How can a helical protein grip a surface where greasy side chains, charged groups and exposed backbone lie side by side? It must cover the nonpolar parts while giving partners to the polar groups it buries. That is the problem posed by this site, formed from strands and loops of a RelE/ParE family toxin from an Ottowia type II toxin-antitoxin system.

Target: MEASLLMRTSTDTVKPKKELKFCCDAARDELMSLPVDIRKAFGEQFRRVQWGQLPDRVEWFETVGPKVLQMGVRDAHSWYRAMYIQSYPEAIYALHFFQKKTNQTPQRNIDIARKRLSDLNAERTKGRK

Starting binder, an 86-residue minibinder: NEEIEDVRELMELNRRVYNQYSEFIVEDAEELLEEVEESGPENAEELKEEIREEAADEMIKYQKKSKKIQKKLEKRLKELEEEEAQ

Folding the sequences together gives this model.
Amino acid sequence: MEASLLMRTSTDTVKPKKELKFCCDAARDELMSLPVDIRKAFGEQFRRVQWGQLPDRVEWFETVGPKVLQMGVRDAHSWYRAMYIQSYPEAIYALHFFQKKTNQTPQRNIDIARKRLSDLNAERTKGRK
Amino acid sequence: NEEIEDVRELMELNRRVYNQYSEFIVEDAEELLEEVEESGPENAEELKEEIREEAADEMIKYQKKSKKIQKKLEKRLKELEEEEAQ
Repeated sequence: MEASLLMRTSTDTVKPKKELKFCCDAARDELMSLPVDIRKAFGEQFRRVQWGQLPDRVEWFETVGPKVLQMGVRDAHSWYRAMYIQSYPEAIYALHFFQKKTNQTPQRNIDIARKRLSDLNAERTKGRK
Repeated sequence: NEEIEDVRELMELNRRVYNQYSEFIVEDAEELLEEVEESGPENAEELKEEIREEAADEMIKYQKKSKKIQKKLEKRLKELEEEEAQ
């Protein structure tokens, strides 16, 4: 009786803020290279995700991987995108940030994100965490 | 089982993502229509029609994508449930 009640209470009553990680230094550098207003906008959107919410503009991006989502923020001139994963249990992983210069996502961005996802998953399976 | 719960969570996420994206498309289209109305260009009605068509097309495209994802998750869930029953 006691263990069952304690486990339900301890697991259901508190949801910690989920950690945000960059999959690599290059992904962090991409974010830091963006205009300051765009960096702030992404920060606000990722805070929503850290608390279990969704970004305002979000879609699945299966071209990179089955659990990959893409969010968007904009200023008066351009759209910017972030490819990320929120469904891994330990953390939210930002994979790639870029400016959308056309209606199409260039293949270069897909290739970058796929490589980073592969590296991330290899690191996760090595048991380093 | 943890894998079954993970798939169920992804199914709920897929539903939430569809709803959120749909809301965004409607809100974005409304904002664009308002901008055209305020600026009053000579071809305003043509631009409004293009905005509405683009939003409708995007909604249909994403609905198909969401359904495809839902079917994949349902298949995976069924497989996991059959494995657990063994």

All structures are computer models, and all binding effects are predicted from them rather than measured. Each mutant is made from, and compared with, the current lead, the best design so far. Edits always refer to the binder.

## Mutant 1

Problem: Are N14V, V17W and K72H together predicted to help binding, hinder it, or neither?

Solution: They hinder it greatly, leaving no reliable pose. In the starting binder, N14 on helix 1 hydrogen-bonds to target W60, V17 rests against target L54, V58 and E59, and K72 on helix 2 pairs with target E62. Lost polar bonds or crowding by tryptophan could be responsible.

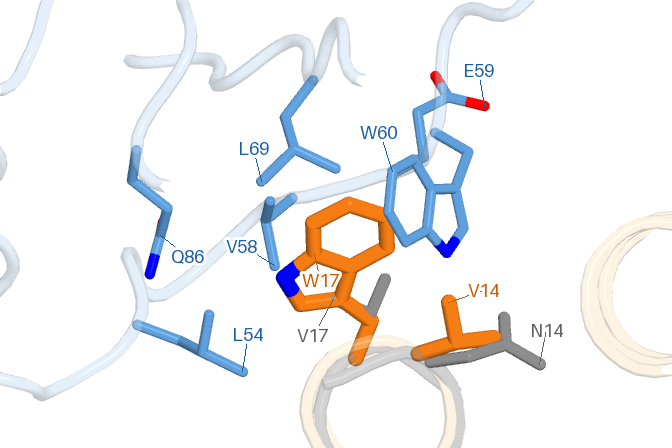
V17W and N14V overlaid on the earlier pose near target L54, V58, E59 and W60, with old side chains gray, new ones orange and target residues blue. The close-ups each come from a single predicted structure, whose polar contacts are dashed; the discussion ignores those that don't recur across predictions.

## Mutant 2

Problem: Does Q20Y with K65Y improve predicted binding?

Solution: No, it declines steeply, and the model finds no dependable placement. Binder Q20 and K65 hydrogen-bond to the backbone of target D56 and W60 respectively, and K65 also pairs with target E59. Bulky rings may suit these spots poorly, though neither edit is tested alone.

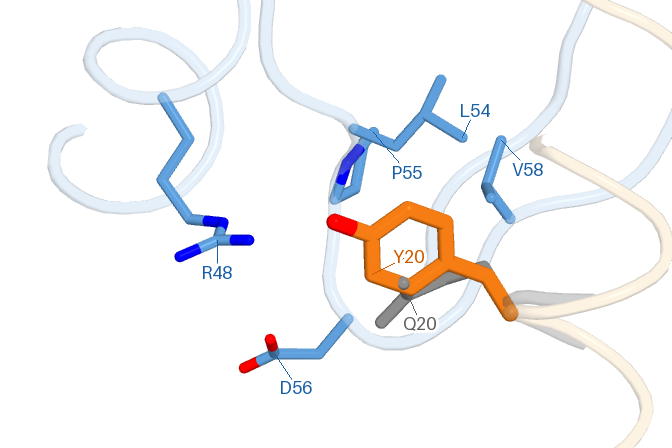
Q20Y overlaid on the earlier pose near target L54, P55, D56 and V58.

## Mutant 3

Problem: Is the V17M, Q20I, F24E mutant predicted to be a poorer binder?

Solution: Yes, far poorer, with an uncertain pose. Methionine lengthens a packed side chain, isoleucine cannot make Q20's hydrogen bond, and glutamate puts a charge where binder F24 lies against target R57 and W79. Any of these might contribute.

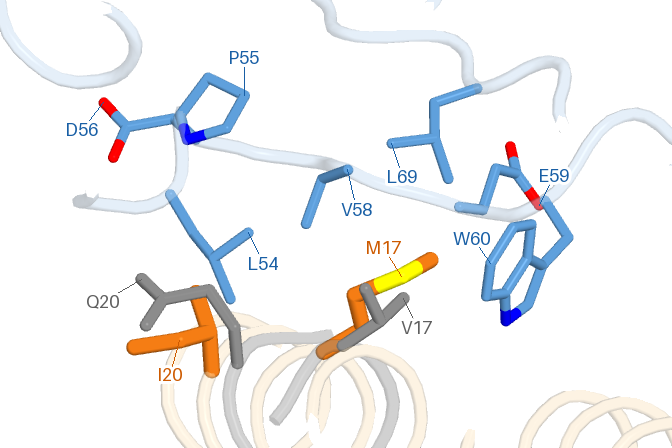
V17M and Q20I near target L54, D56, V58 and W60.

## Mutant 4

Problem: What do Y21R, K68R and K72R do to predicted affinity?

Solution: They raise it, and this mutant becomes the current lead. Binder R68 gains a salt bridge to target E62 that K68 lacks, while R72 keeps its predecessor's bridge there. R21 only grazes target R57, V58 and E59, whereas Y21 leans on E59. Binder V17 also reaches target W60, and Q20 finds new backbone partners. Arginine plausibly suits this acidic stretch, but the credit belongs to the set.

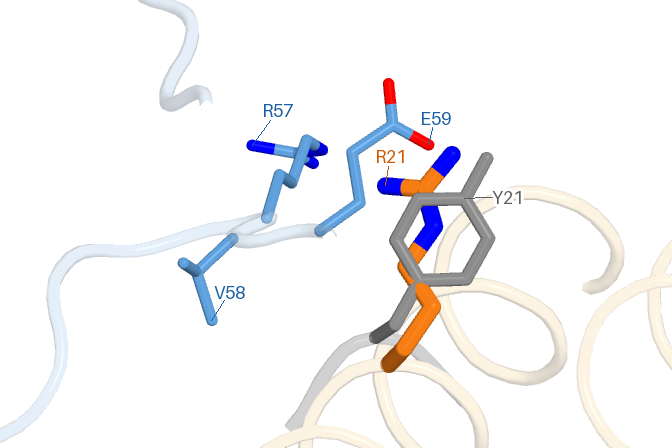
Y21R beside target R57, V58 and E59.

## Mutant 5

Problem: Where does the R16Q, F24L, D28L mutant rank against the current lead in predicted binding?

Solution: Far below, without a trustworthy pose. In the lead, binder R16 hydrogen-bonds to the backbone of target G52 and covers L54, F24 contacts target D56 and R57, and D28 pairs with R57. Removing charged groups at both ends of this stretch may loosen helix 1.

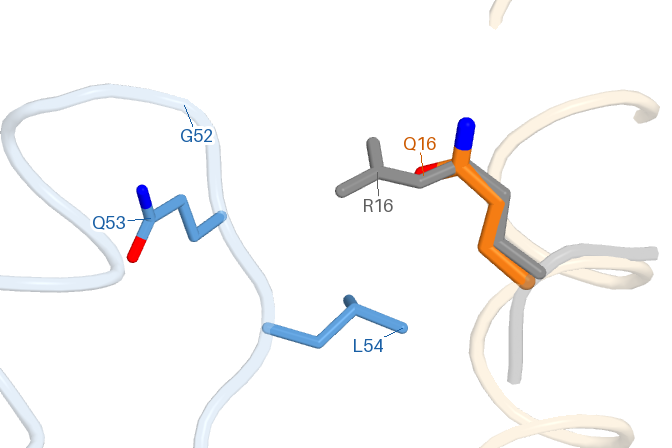
R16Q overlaid on the earlier pose near target G52, Q53 and L54.

## Mutant 6

Problem: What is the predicted verdict on L13M, N14Q and Q20L?

Solution: A severe hindrance to binding, and no pose is convincing. Binder L13 sits against target W60 and Q86, N14 bonds to W60, and Q20 bonds to the backbone of target P55, R57 and V58. Leucine cannot replace those backbone bonds, and the longer side chains may also fit W60 badly.

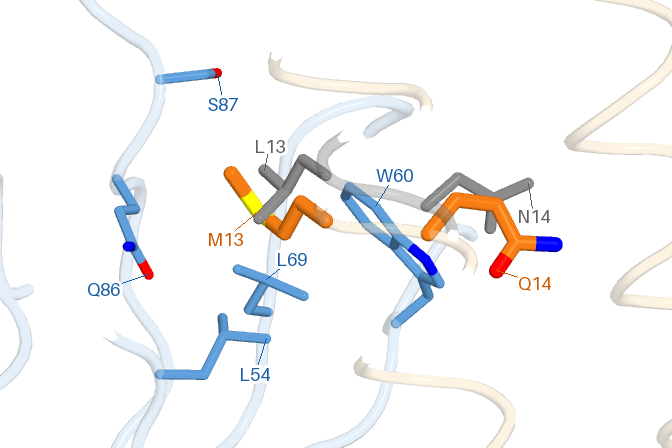
L13M and N14Q near target W60, L69 and Q86.

## Mutant 7

Problem: Is binding expected to improve with R16A and R68H?

Solution: No, it declines. Binder A16 loses the bond to target G52 and scarcely reaches L54, while H68 makes a hydrogen bond to target E62 in place of a salt bridge. Reach and positive charge probably matter at one or both positions.

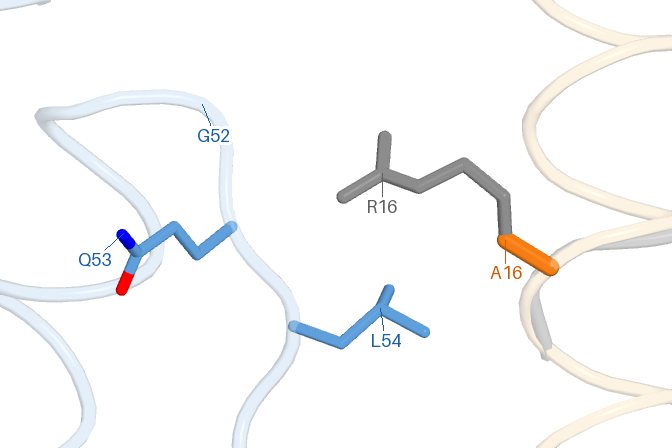
R16A beside target G52, Q53 and L54.

## Mutant 8

Problem: Do K65S and R72L make a poorer binder in the model?

Solution: Yes, a poorer one. Binder S65 gives up the hydrogen bond to target W60's backbone and only brushes E62. L72 loses the salt bridge to E62 and finds no lasting substitute. Either loss could explain the decline.

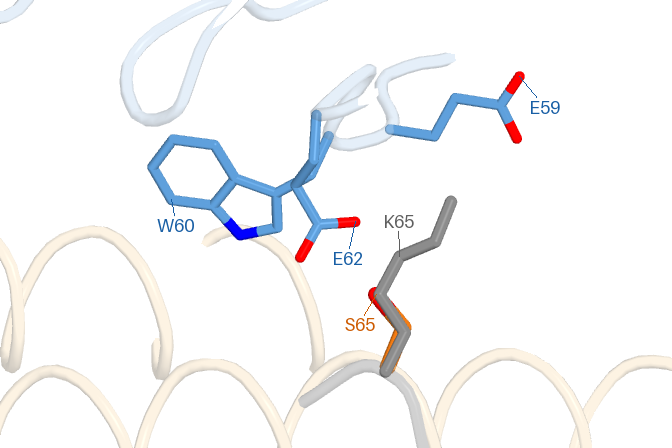
K65S near target E59, W60 and E62.

## Mutant 9

Problem: What does D6M do to computed affinity?

Solution: It leaves it essentially unchanged, so the lead stays. Binder D6, early in helix 1, has no stable contact in the lead, whereas methionine meets target Y88. This and new contacts elsewhere bring no evident benefit, perhaps because position 6 is peripheral.

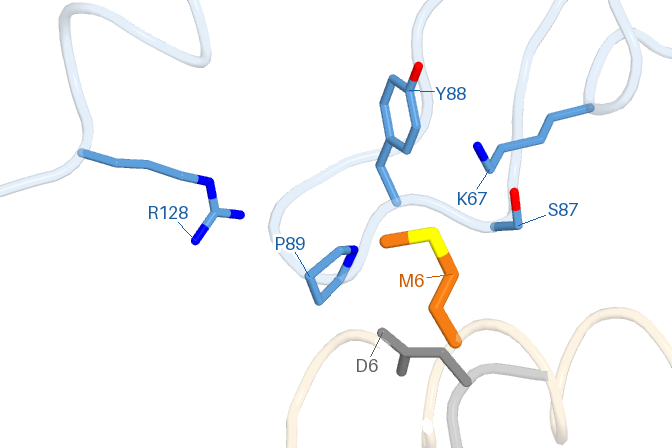
D6M near target K67, S87, Y88 and P89.

## Mutant 10

Problem: How does I69V rank in predicted binding?

Solution: Level with the current lead, and it is not kept. Both side chains lie against target W60 and E62, so the extra carbon of isoleucine appears dispensable.

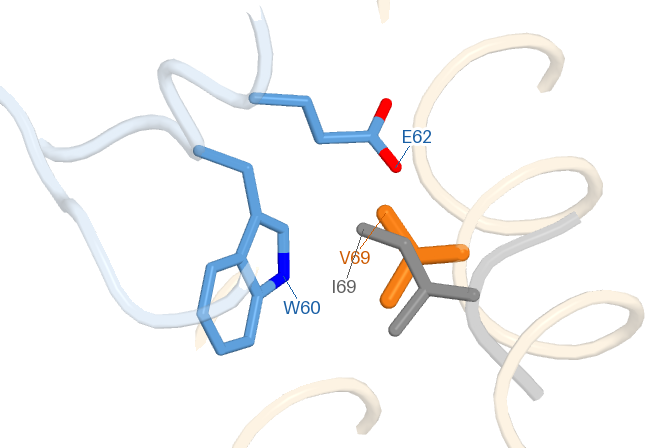
I69V beside target W60 and E62.

## Mutant 11

Problem: Is F24V a help, a hindrance or neither for modelled binding?

Solution: A help, and it joins the current lead. Binder F24 presses against target D56 and R57, while valine touches them only lightly. Other contacts are lost too, so contacts do not explain the gain. A small side chain may simply sit more easily beside these charged residues.

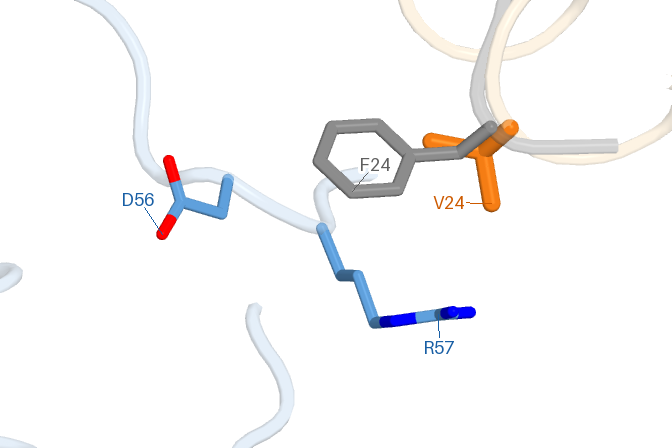
F24V beside target D56 and R57.

## Mutant 12

Problem: Do Q20R and Y62N improve predicted binding?

Solution: Yes, and both are carried into the current lead. Binder Q20 bonds to the backbone of target P55, whereas R20 lies along target D56 and bonds to its backbone. N62, on helix 2, drops tyrosine's contacts with target E59, and binder K65 regains a salt bridge to E59. Arginine may suit the acidic loop, or removing tyrosine may make room for lysine; the pair cannot be separated.

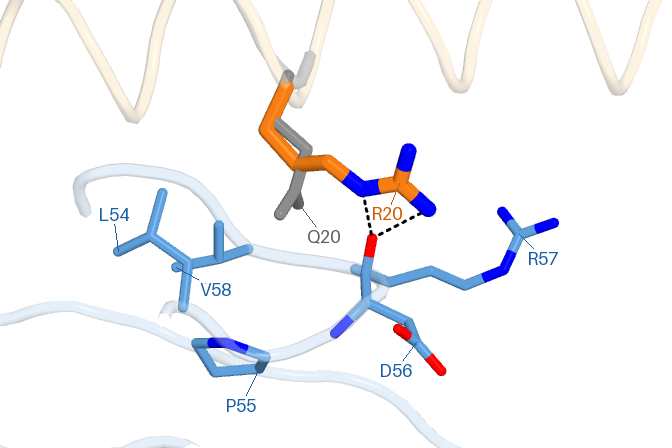
Q20R near target L54, P55, D56 and R57.

## Mutant 13

Problem: On this lead, is D6M predicted to give a poorer binder?

Solution: No, an equivalent one, and it is not adopted. Aspartate has no regular partner, and methionine merely skims target K67, again suggesting a peripheral position.

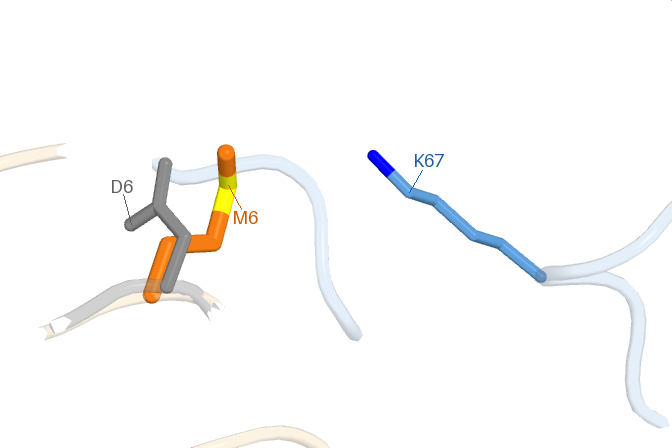
D6M near target K67.

## Mutant 14

Problem: What do E23K and R76E do to expected affinity?

Solution: They leave it about the same, so the lead stands. Neither position, on helix 1 and helix 2 respectively, holds a contact before or after, which probably explains why reversing their charges is tolerated.

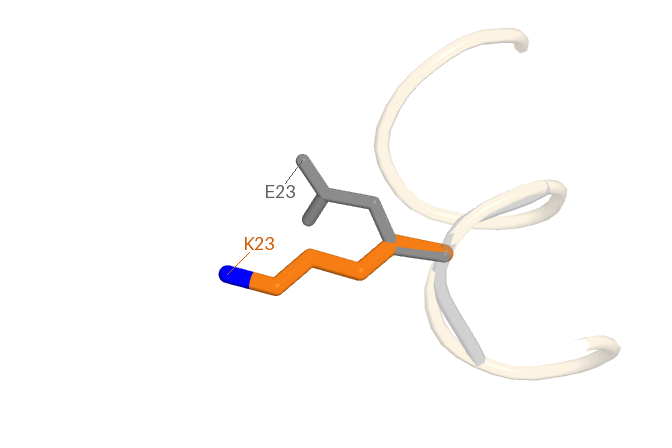
E23K, with no target residue close enough to be drawn.

## Mutant 15

Problem: Where does the S39A, Q63K, K65I mutant rank in predicted binding?

Solution: Level with the current lead, which is retained. Binder positions 39 and 63 stay out of contact. I65 trades lysine's salt bridge to target E59 and backbone hydrogen bond for packing against W60, and binder V17 picks up target L69. Nonpolar contact may compensate for the polar losses.

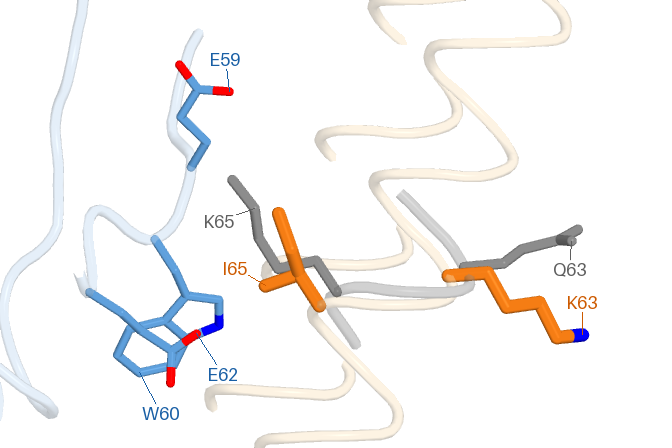
K65I and Q63K, with target E59, W60 and E62.

## Mutant 16

Problem: Does the model call R21F a help, a hindrance or neither for binding?

Solution: A hindrance. In the current lead, binder R21 both lies against target E59 and forms a salt bridge with it. Phenylalanine keeps only the packing, so this single edit suggests that the charge matters.

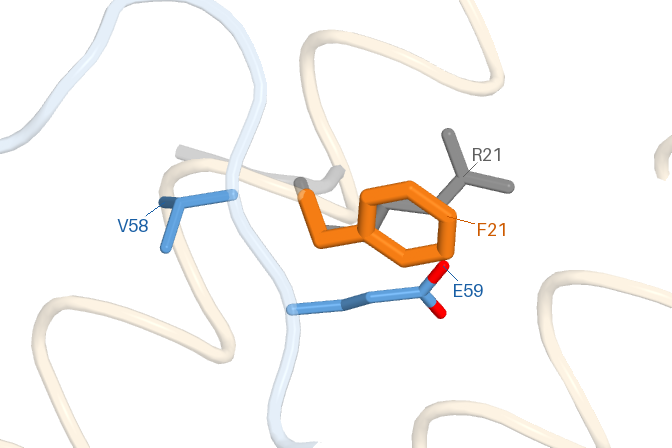
R21F beside target V58 and E59.

## Mutant 17

Problem: Is predicted binding improved by R21M with I69L?

Solution: No, it falls sharply. Binder M21 still contacts target E59 but cannot form the salt bridge. L69 keeps isoleucine's contact with target W60 and loses that with E62. The missing charge fits the R21F result, and leucine's different branching may add to the cost.

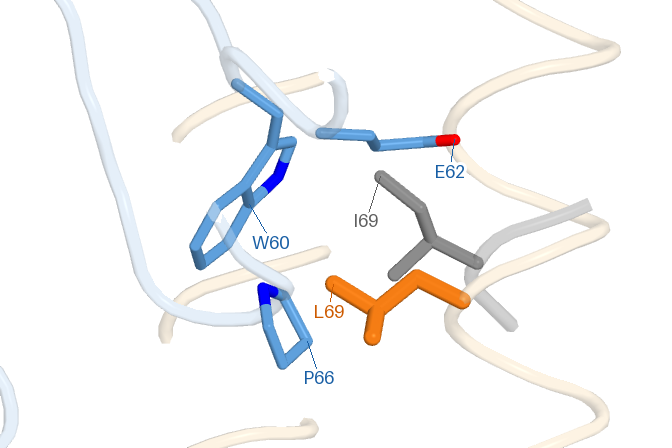
I69L near target W60, E62 and P66.

## What the predictions favor

The best design is mutant 12, carrying Q20R, Y21R, F24V, Y62N, K68R and K72R. It is predicted to bind far better than the starting binder, with a confidently modelled interface.

Final binder: NEEIEDVRELMELNRRVYNRRSEVIVEDAEELLEEVEESGPENAEELKEEIREEAADEMIKNQKKSKRIQKRLEKRLKELEEEEAQ

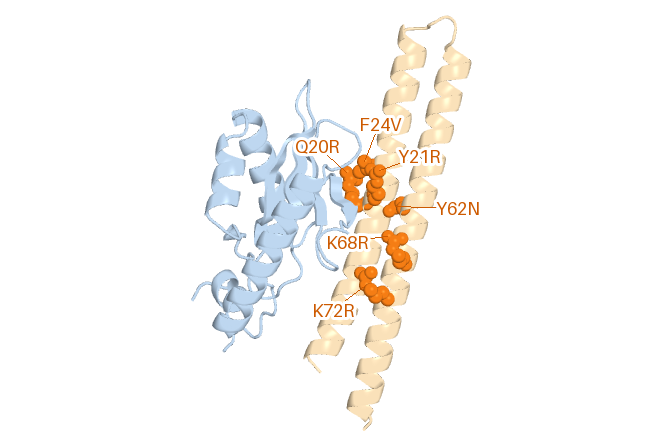
The whole final complex, with the target pale blue, the binder pale orange and side chains that differ from the start as orange spheres.

The predictions favor a nonpolar center surrounded by polar and charged partners. Binder L13, V17 and I69 cover target W60, with V17 also meeting L54 and N14 supplying a hydrogen bond to W60. Valine serves equally at 69, and beats phenylalanine at 24.

Around this center, long, positive side chains are favored. Binder R21 and K65 pair with target E59, R68 and R72 pair with E62, and R16 and R20 bond to the backbone of G52 and D56. Binder D28 supplies the opposite charge for target R57. The evidence for charge is clearest at 21, while 65 tolerates isoleucine in the combination tried. Positions 6, 23, 39, 63 and 76 appear to offer little.

The models argue against a nonpolar residue at 21. More tentatively, since these edits come in groups, they disfavor enlarging 13, 14 or 17, putting aromatic or aliphatic residues at 20, and stripping the charge from 16, 28, 68 or 72.